A tyrosine on one of the target's helices lies at the centre of this site, with arginines, lysines and prolines around it. The target is an AcrR-family DNA-binding transcriptional regulator from Acinetobacter, and the binder is a 73-residue minibinder. All structures and binding outcomes described here are computed, not measured.

Target sequence: MNKKKIAKTETGMNPPKQSRTHRRVMQVIQTAEKLLVKMGLESISIPEIANASNIPRASIYQFFPTKYDLLHHMAQLHLQKLVSLLKEAGLNVIREHPHESMAAYGRMVAAAVIETTAKFYNESAVARLLILSGPLNRQVYLRHQMELKQFSQDLRDALKAIRVDDYLPQQPDSMLIIIEMIFTCMKHGYYTEDRISERICEEAYRLATAYLNALKEDQFSLKAQRAATTQSETKNQSNQLLLTYN

Starting binder sequence: SAYAKLSPADQKTFFESKRFLRGALKRDGKPVSINDLTDDEMIAAMYSLSPAGRKQFYAALAFFSDHPEAVNE

This is the structural model for those sequences.
């Protein structure tokens, strides 16, 4: 019986290099999150992370040449987690409240987004430091905007069956503007109160619903204008026919 | 020593990687070990490298990631 070859693969299995690399990156991130809470954005350093994680600096620098590369990556991960929670919250509103008007959906989704966002930031000092302290640079800012734009599109897709595009203009993207106003309120609460208070959430809701009401009024006025124009054209056509017969 | 334990091929890569890092990582004109850099020095080094230099830098980092005990040889 020839025993070579098969035993090497089955008994000598090492994790793939990509898998070992993934574990090291996650370990660096976990260590950086703990240190970020202790030290803050300005004091955290790659040397401190290397020492605390017992991962060689060469390994950390291989993936994150500067601390800003690491902080950017961490911010992106936290923002992606938030957007995933917001999508779930918005879809749950639609699923749990069938047959509502667009105005009712607007208010309920806004409330759910505000509540979920405030909870997320109040429960995570890391997320507050990484996201609400302002953009670390233009690249972080643009990545943040990309995530919010995708969330806006996901909400429009979920609300397409009730014709959300008839009520919320896409140019400029009114859905995205609402989302950005909510995040601005969260940033304001963080800078002034070091948390997201119920009062800040109430202001975010007031702003979101006021904007939604203004958009509804604009659509109502456009429909009234179109109806008046159509009636005038019909009257002119009728008068012309009467003149023809006599 | 950590160097002596390297294969002949890895000893060649060690010399190439160390030479590159000694040229790229300096404080007051003198080489600085990657283990002794400040964050500001690392930032300055990265932004001063050409695209080709950054490629060589990543190759050297990959080598010393696999052989961290050899960094100060």
């Amino acid at each position: 019986m020839n025993k070579k070859k098969i035993a090497k693969t089955e008994t000598g299995m090492n994790p793939p290099k990509q898998s070992r690399t993934h574990r090291r990156v996650m370990q660096v991130i976990q260590t950086a999150e703990k240190l970020l809470v202790k030290m803050g954005l300005e004091s955290i350093s790659i040397p401190e992370i290397a020492n605390a994680s017992n991962i060689p600096r060469a390994s950390i620098y291989q993936f994150f040449p500067t601390k800003y590369d690491l902080l950017h990556h961490m911010a992106q991960l936290h923002l992606q987690k938030l957007v995933s929670l917001l999508k779930e919250a918005g879809l749950n509103v639609i699923r749990e409240h069938p047959h509502e008007s667009m105005a009712a959906y607007g208010r309920m989704v806004a409330a759910a987004v505000i509540e979920t966002t405030a909870k997320f930031y109040n429960e995570s000092a890391v997320a507050r430091l990484l996201i609400l302290s302002g953009p670390l640079n233009r690249q972080v800012y643009l990545r943040h905007q990309m995530e919010l734009k995708q969330f806006s599109q996901d909400l429009r897709d979920a609300l397409k069956a009730i014709r959300v595009d008839d009520y919320l203009p896409q140019q400029p993207d009114s859905m995205l503007i609402i989302i950005e106003m909510i995040f601005t309120c969260m940033k304001h609460g963080y800078y002034t109160e070091d948390r997201i208070s119920e009062r800040i959430c109430e202001e975010a809701y007031r702003l979101a619903t006021a904007y939604l009401n203004a958009l509804k009024e604009d659509q109502f006025s456009l429909k009234a204008q179109r109806a008046a124009t159509t009636q005038s054209e019909t009257k002119n056509q009728s008068n012309q026919l009467l003149l023809t017969y006599n | 020593s950590a160097y002596a334990k390297l294969s002949p091929a890895d000893q060649k890569t060690f010399f190439e990687s160390k030479r590159f890092l000694r040229g790229a990582l300096k404080r007051d004109g003198k080489p600085v070990s990657i283990n002794d850099l400040t964050d500001d020095e690392m930032i300055a080094a990265m932004y001063s490298l050409s695209p080709a230099g950054r490629k060589q830098f990543y190759a050297a980092l990959a080598f010393f990631s696999d052989h961290p005990e050899a960094v100060n040889e």

The starting binder meets this tyrosine, Y61, and its surroundings with helix 2, helix 3 and the loop preceding helix 2. Each mutant is made from and compared with the parent, the best design up to that point.

The first mutant combines D39P and Y58F. In helix 2, binder D39 hydrogen-bonds to the backbone of target I46 and rests against S45 and K67, while binder Y58 in helix 3 lies on target P65. The mutant is predicted to bind far worse, and it has no reliable pose. Proline cannot supply the aspartate's hydrogen bond, which may contribute, but the two replacements cannot be separated.

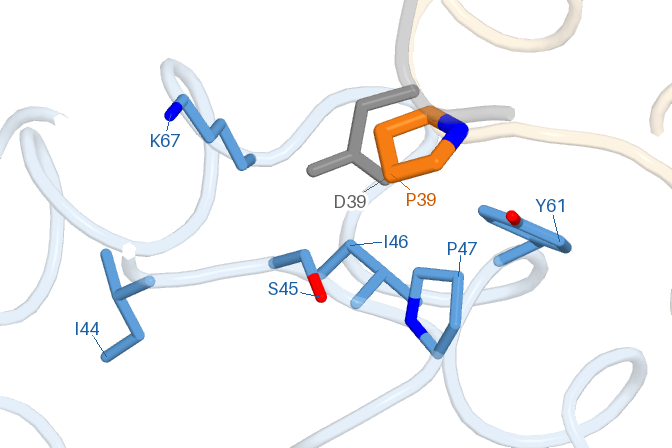
D39P is overlaid on the parent's pose, with the old side chain gray, the new one orange, and target I44, S45, I46, P47, Y61 and K67 blue. Each close-up shows one of several predicted models, with close polar atoms joined by dashes; the description keeps to bonds found in a majority of the models.

D36E lengthens a binder loop residue that only grazes target R57. In terms of predicted binding, it is a step backward from the parent. The mutant cannot be placed with confidence, and so marginal a contact does not explain the loss.

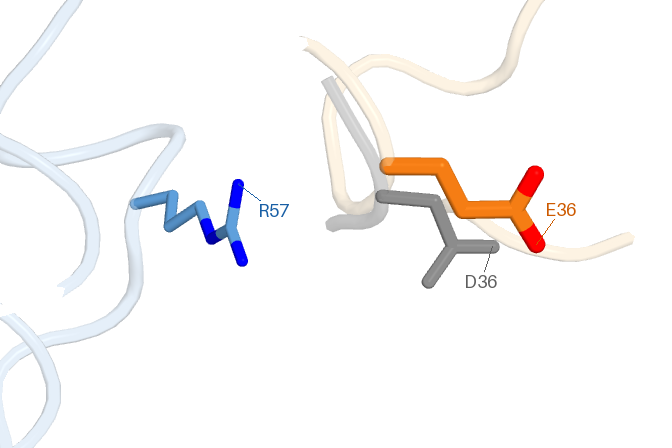
D36E is shown beside target R57.

The next mutant carries N35E, M42V and L61S. Binder N35, in the loop, makes a backbone hydrogen bond to target R57. M42 in helix 2 touches target Y61 and P65, and L61 in helix 3 touches target Y61 and Q62. Together the replacements greatly weaken modelled binding, and no dependable pose emerges. Shortening both nonpolar side chains around the target tyrosine is a plausible cause, although N35E may share in it.

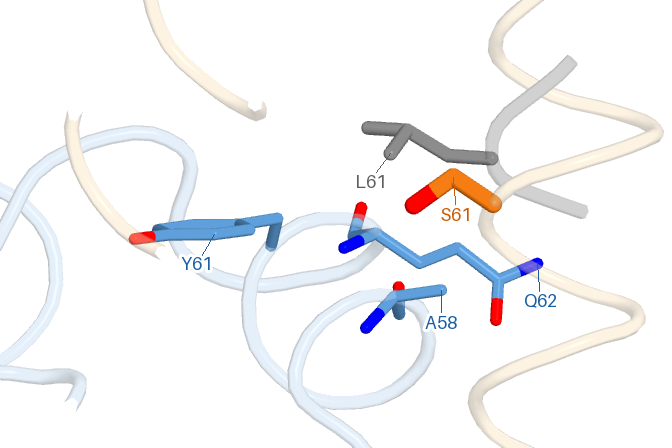
L61S is overlaid on the parent's pose near target A58, Y61 and Q62.

Y58K exchanges the binder ring that lies on target P65 for a flexible, positively charged chain. Compared with the parent, it is predicted to enhance affinity, and it is carried forward. K58 only brushes target Q62, and binder M42 loses target P65. However, binder A62 now meets target Q62, and binder D66 forms a salt bridge with target K17. The gain may therefore be indirect, with removal of the ring letting helix 3 settle differently.

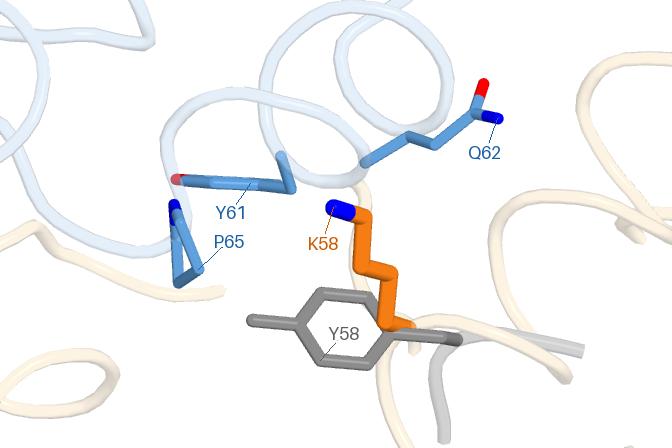
Y58K is shown with target Y61, Q62 and P65.

L61Q puts an amide in place of the helix 3 leucine that sits against target Y61 and Q62. This replacement sharply weakens the computed interaction and leaves the pose uncertain. Glutamine is close to leucine in size, so the likely problem is a polar group pressed against the target's aromatic ring.

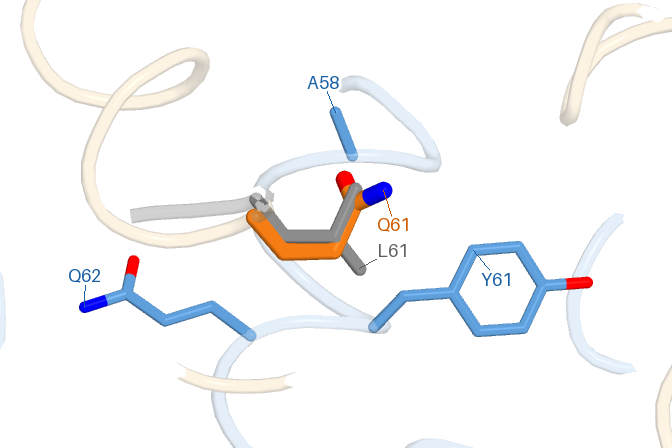
L61Q is shown with target A58, Y61 and Q62.

I43T and M46W both alter helix 2, where I43 contacts target T66 and Y68, and M46 contacts target P65 and T66. The double mutant is expected to bind better and becomes the parent. T43 keeps only the contact with target T66, while W46 covers the same residues as the methionine. A broad indole ring may suit the proline surface, but neither replacement is tested alone.

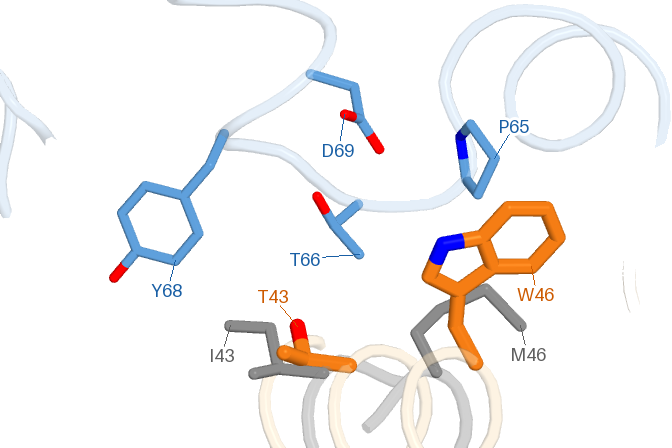
M46W and I43T are shown with target P65, T66, Y68 and D69.

M42L replaces the helix 2 methionine that leans on target Y61. For predicted binding, this is a large step backward. L42 still touches the tyrosine, and binder D39 even gains a hydrogen bond to it and a contact with target K67, so the contacts do not account for the result. Possibly the unbranched, flexible methionine fits in a way that leucine cannot, despite their similar hydrophobicity.

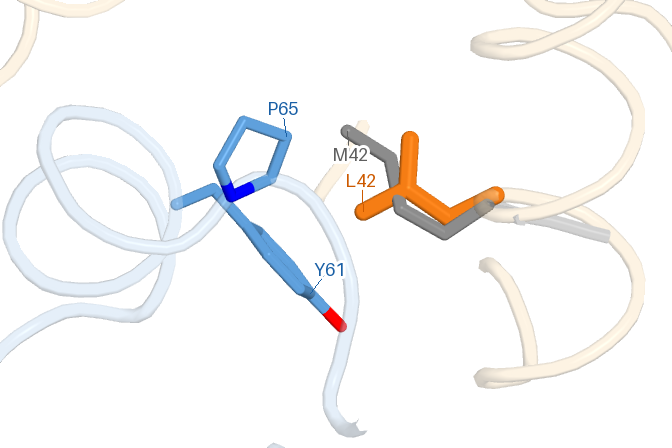
M42L is shown with target Y61 and P65.

D36G and S65F come as a pair. Binder D36 lies at the fringe of target R57, whereas S65 in helix 3 rests on target S59 and hydrogen-bonds to it and to R24. The pair weakens predicted binding. F65 lies against the same target residues without the hydrogen bonds, G36 stays peripheral, and binder L61 loses a contact with target A58. Either the lost polar pairing or a more flexible loop could be responsible.

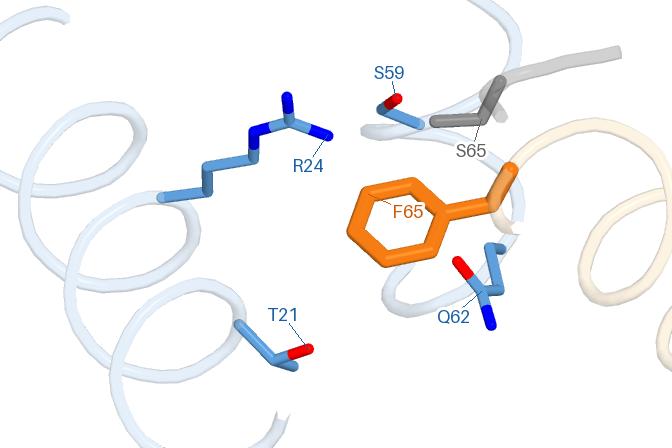
S65F is shown with target T21, R24, S59 and Q62.

D36N removes the charge from the binder aspartate that skims target R57, while keeping its shape. It is predicted to roughly preserve affinity, and the parent is retained. N36 remains at the edge of the interface, and binder L61 again loses target A58. Neither the charge nor that contact appears to matter much.

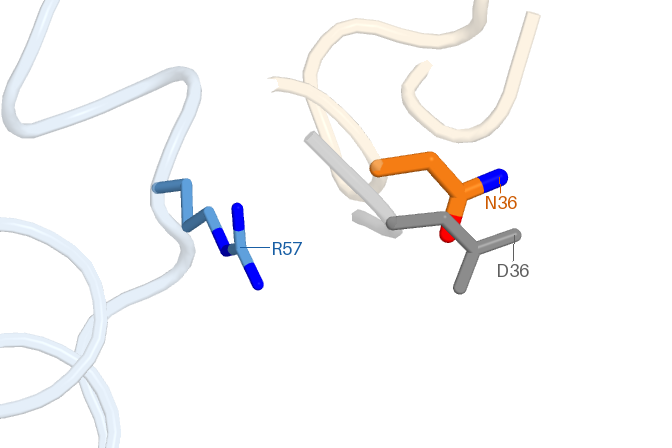
D36N is shown beside target R57.

D66Y replaces the helix 3 aspartate that forms salt bridges with target K17 and R20 in the parent. It leaves the modelled interaction about as strong as before and is not kept. Y66 lies along target K17, so packing may offset the lost ion pairs, or those pairs may be worth little in water.

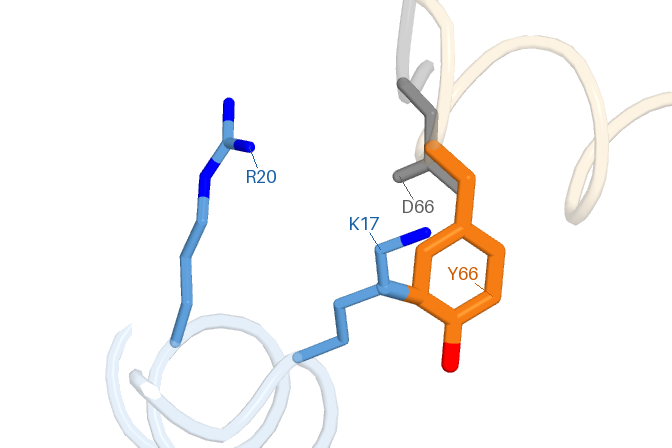
D66Y is shown with target K17 and R20.

D39T changes the binder aspartate that touches target S45 and hydrogen-bonds to the I46 backbone. The mutant is predicted to bind much worse. T39 gives up these contacts and touches target K67 instead, while binder Y47 gains a contact with target T66. A carboxylate is well suited to accepting a bond from a backbone NH, and the branched threonine probably cannot reproduce that fit.

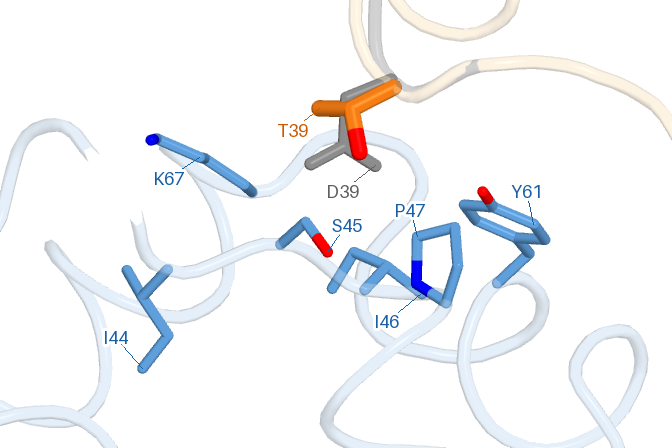
D39T is shown with target I44, S45, I46, P47, Y61 and K67.

Another mutant joins D39A, S65N and D66Q. In the parent, D39 engages target S45 and I46, S65 bonds to target R24 and S59, and D66 pairs with target K17 and R20. In computed binding, the set is neither a clear gain nor a clear loss, and the parent stands. A39 touches target P47. N65 stays on target S59 and hydrogen-bonds to Q62 and the A58 backbone, and Q66 holds target K17 through packing and a backbone hydrogen bond. Target A58 trades binder L61 for I34, and binder Y47 reaches target T66. The aspartate at 39 thus seems dispensable in this setting, perhaps because the new contacts compensate or because alanine fits more easily than threonine.

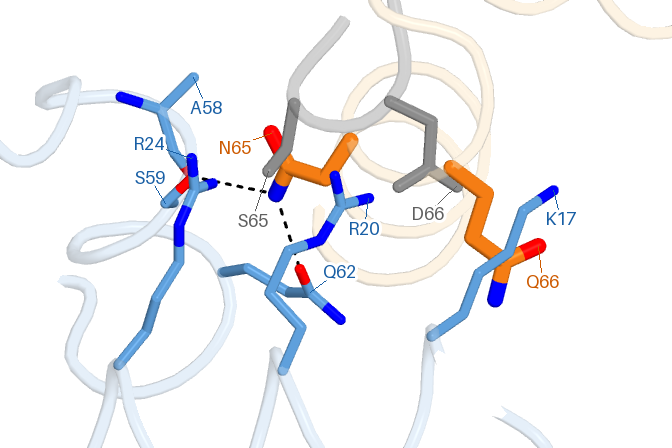
S65N and D66Q are shown with target K17, R20, R24, A58, S59 and Q62.

L37I moves the branch point of a binder loop residue that makes a backbone hydrogen bond to target R57. It improves predicted binding and passes into the parent. I37 keeps that bond and adds side-chain contact with target Y61, while binder D39 picks up target K67. Fuller nonpolar coverage of the tyrosine is the likely benefit.

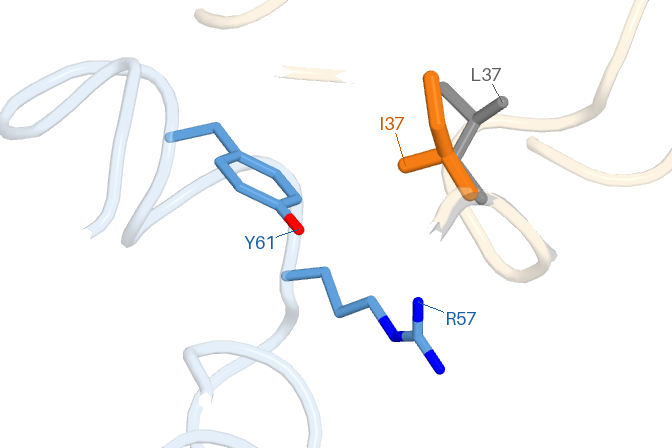
L37I is shown with target R57 and Y61.

L61K introduces a charge where the binder leucine nestles among target A58, Y61 and Q62. Compared with the parent, it is predicted to reduce affinity severely, and no convincing pose is found. The result agrees with the serine and glutamine mutants, suggesting that this patch needs a nonpolar partner.

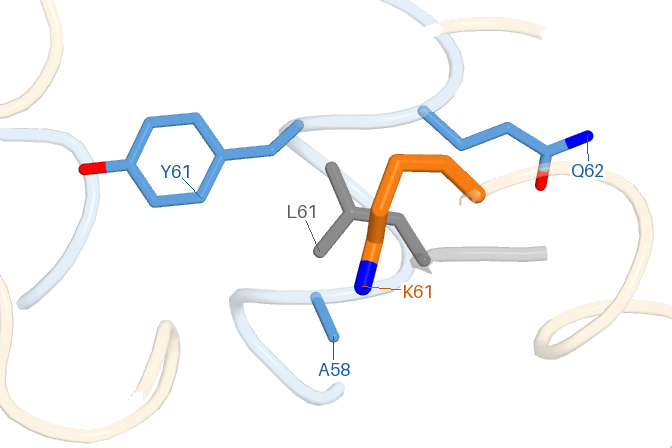
L61K is shown with target A58, Y61 and Q62.

I34V, D39P and Y47R are made together. Binder I34 in the loop touches target Y61. In helix 2, D39 engages target S45, I46 and K67, and Y47 scarcely reaches target T66. The combination weakens the expected interaction. V34 stays on the tyrosine, P39 contacts target P47 without the backbone hydrogen bond, and R47 finds no lasting partner. Both mutants containing D39P fare worse, which casts suspicion on the proline, though neither isolates it.

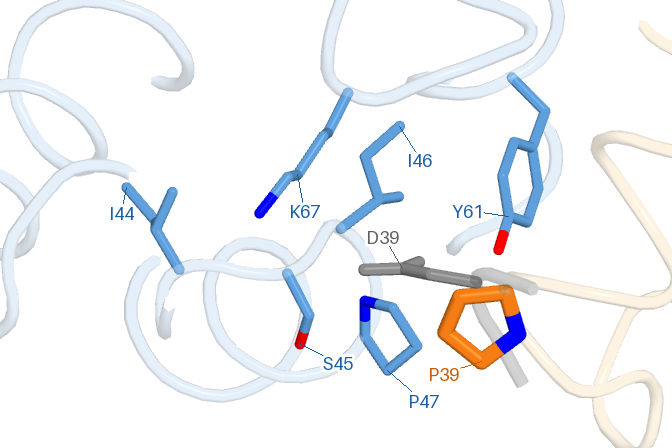
D39P is shown with target I44, S45, I46, P47, Y61 and K67.

M42D places a short acidic side chain where the binder methionine meets target Y61. The mutant is modelled as binding far worse. D42 touches the tyrosine and hydrogen-bonds to it. Elsewhere, binder I34 gains a backbone hydrogen bond to target R57, and binder Y47 meets target T66. Binder D39 forms a salt bridge with target K67 but loses its bond to the I46 backbone. The added contacts probably cannot repay that loss and the cost of putting a charge in methionine's place.

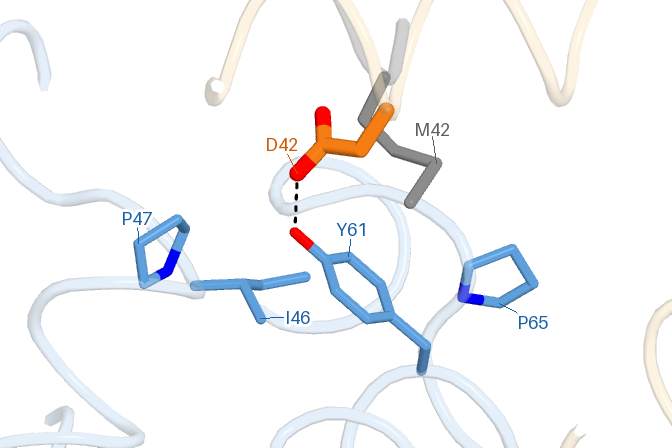
M42D is shown with target I46, P47, Y61 and P65.

N35D, Y47Q and L61M span the binder's loop and both contacting helices. N35 makes a backbone hydrogen bond to target R57, Y47 grazes target T66, and L61 sits against target A58, Y61 and Q62. In terms of predicted binding, the set is an improvement over the parent and is kept. D35 and M61 preserve the earlier contacts, and Q47 has no stable one. Binder I34 gains packing against target R57 and A58, and binder F57 against target Y61, while binder T43 and K58 lose target T66 and P65, respectively. Flexible methionine may allow closer packing around the tyrosine, and aspartate may complement the nearby arginine, but the credit cannot be assigned.

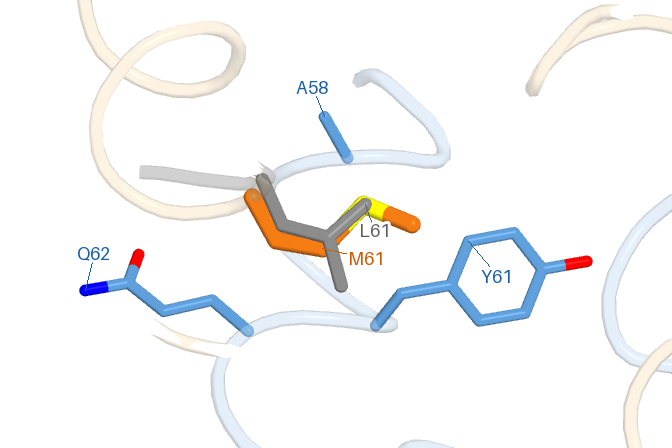
L61M is shown with target A58, Y61 and Q62.

This mutant is the best design overall, carrying N35D, L37I, I43T, M46W, Y47Q, Y58K and L61M. It is predicted to bind far better than the starting design, and its interface is modelled with confidence.

Final binder sequence: SAYAKLSPADQKTFFESKRFLRGALKRDGKPVSIDDITDDEMTAAWQSLSPAGRKQFKAAMAFFSDHPEAVNE

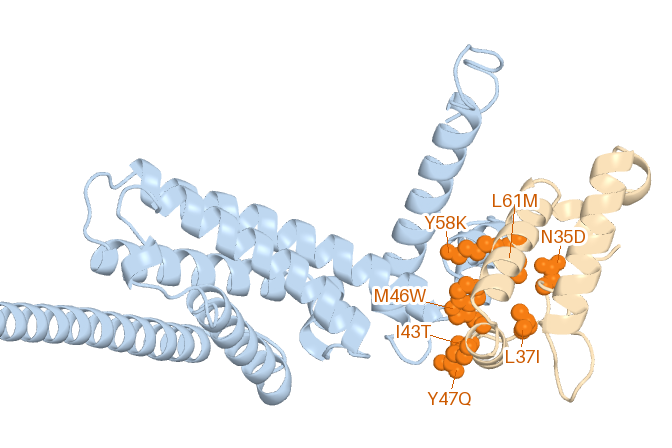
The final complex is shown with the target pale blue, the binder pale orange, and the side chains that differ from the start as orange spheres.

The predictions favor, above all, a nonpolar enclosure for target Y61, built from binder I34, I37, M42, F57 and M61. Shape appears to count along with hydrophobicity: isoleucine outperforms leucine at 37, and methionine far outperforms both leucine and aspartate at 42. Binder position 61 accommodates leucine or methionine, and polar or charged side chains are best avoided there.

Around this core, the favored binder holds target R57 through backbone hydrogen bonds from its loop and meets the target I46 backbone with D39. Threonine at 39 is disfavored and proline is suspect, while alanine is tolerated in the one combination tested. Lysine is preferred to tyrosine at binder position 58, and W46, lying over target P65 and T66, is favored together with T43. A small hydrogen-bonding residue appears safer than phenylalanine at binder position 65. The charges at binder positions 36 and 66 seem to add little to predicted affinity, although glutamate at 36 is unfavorable.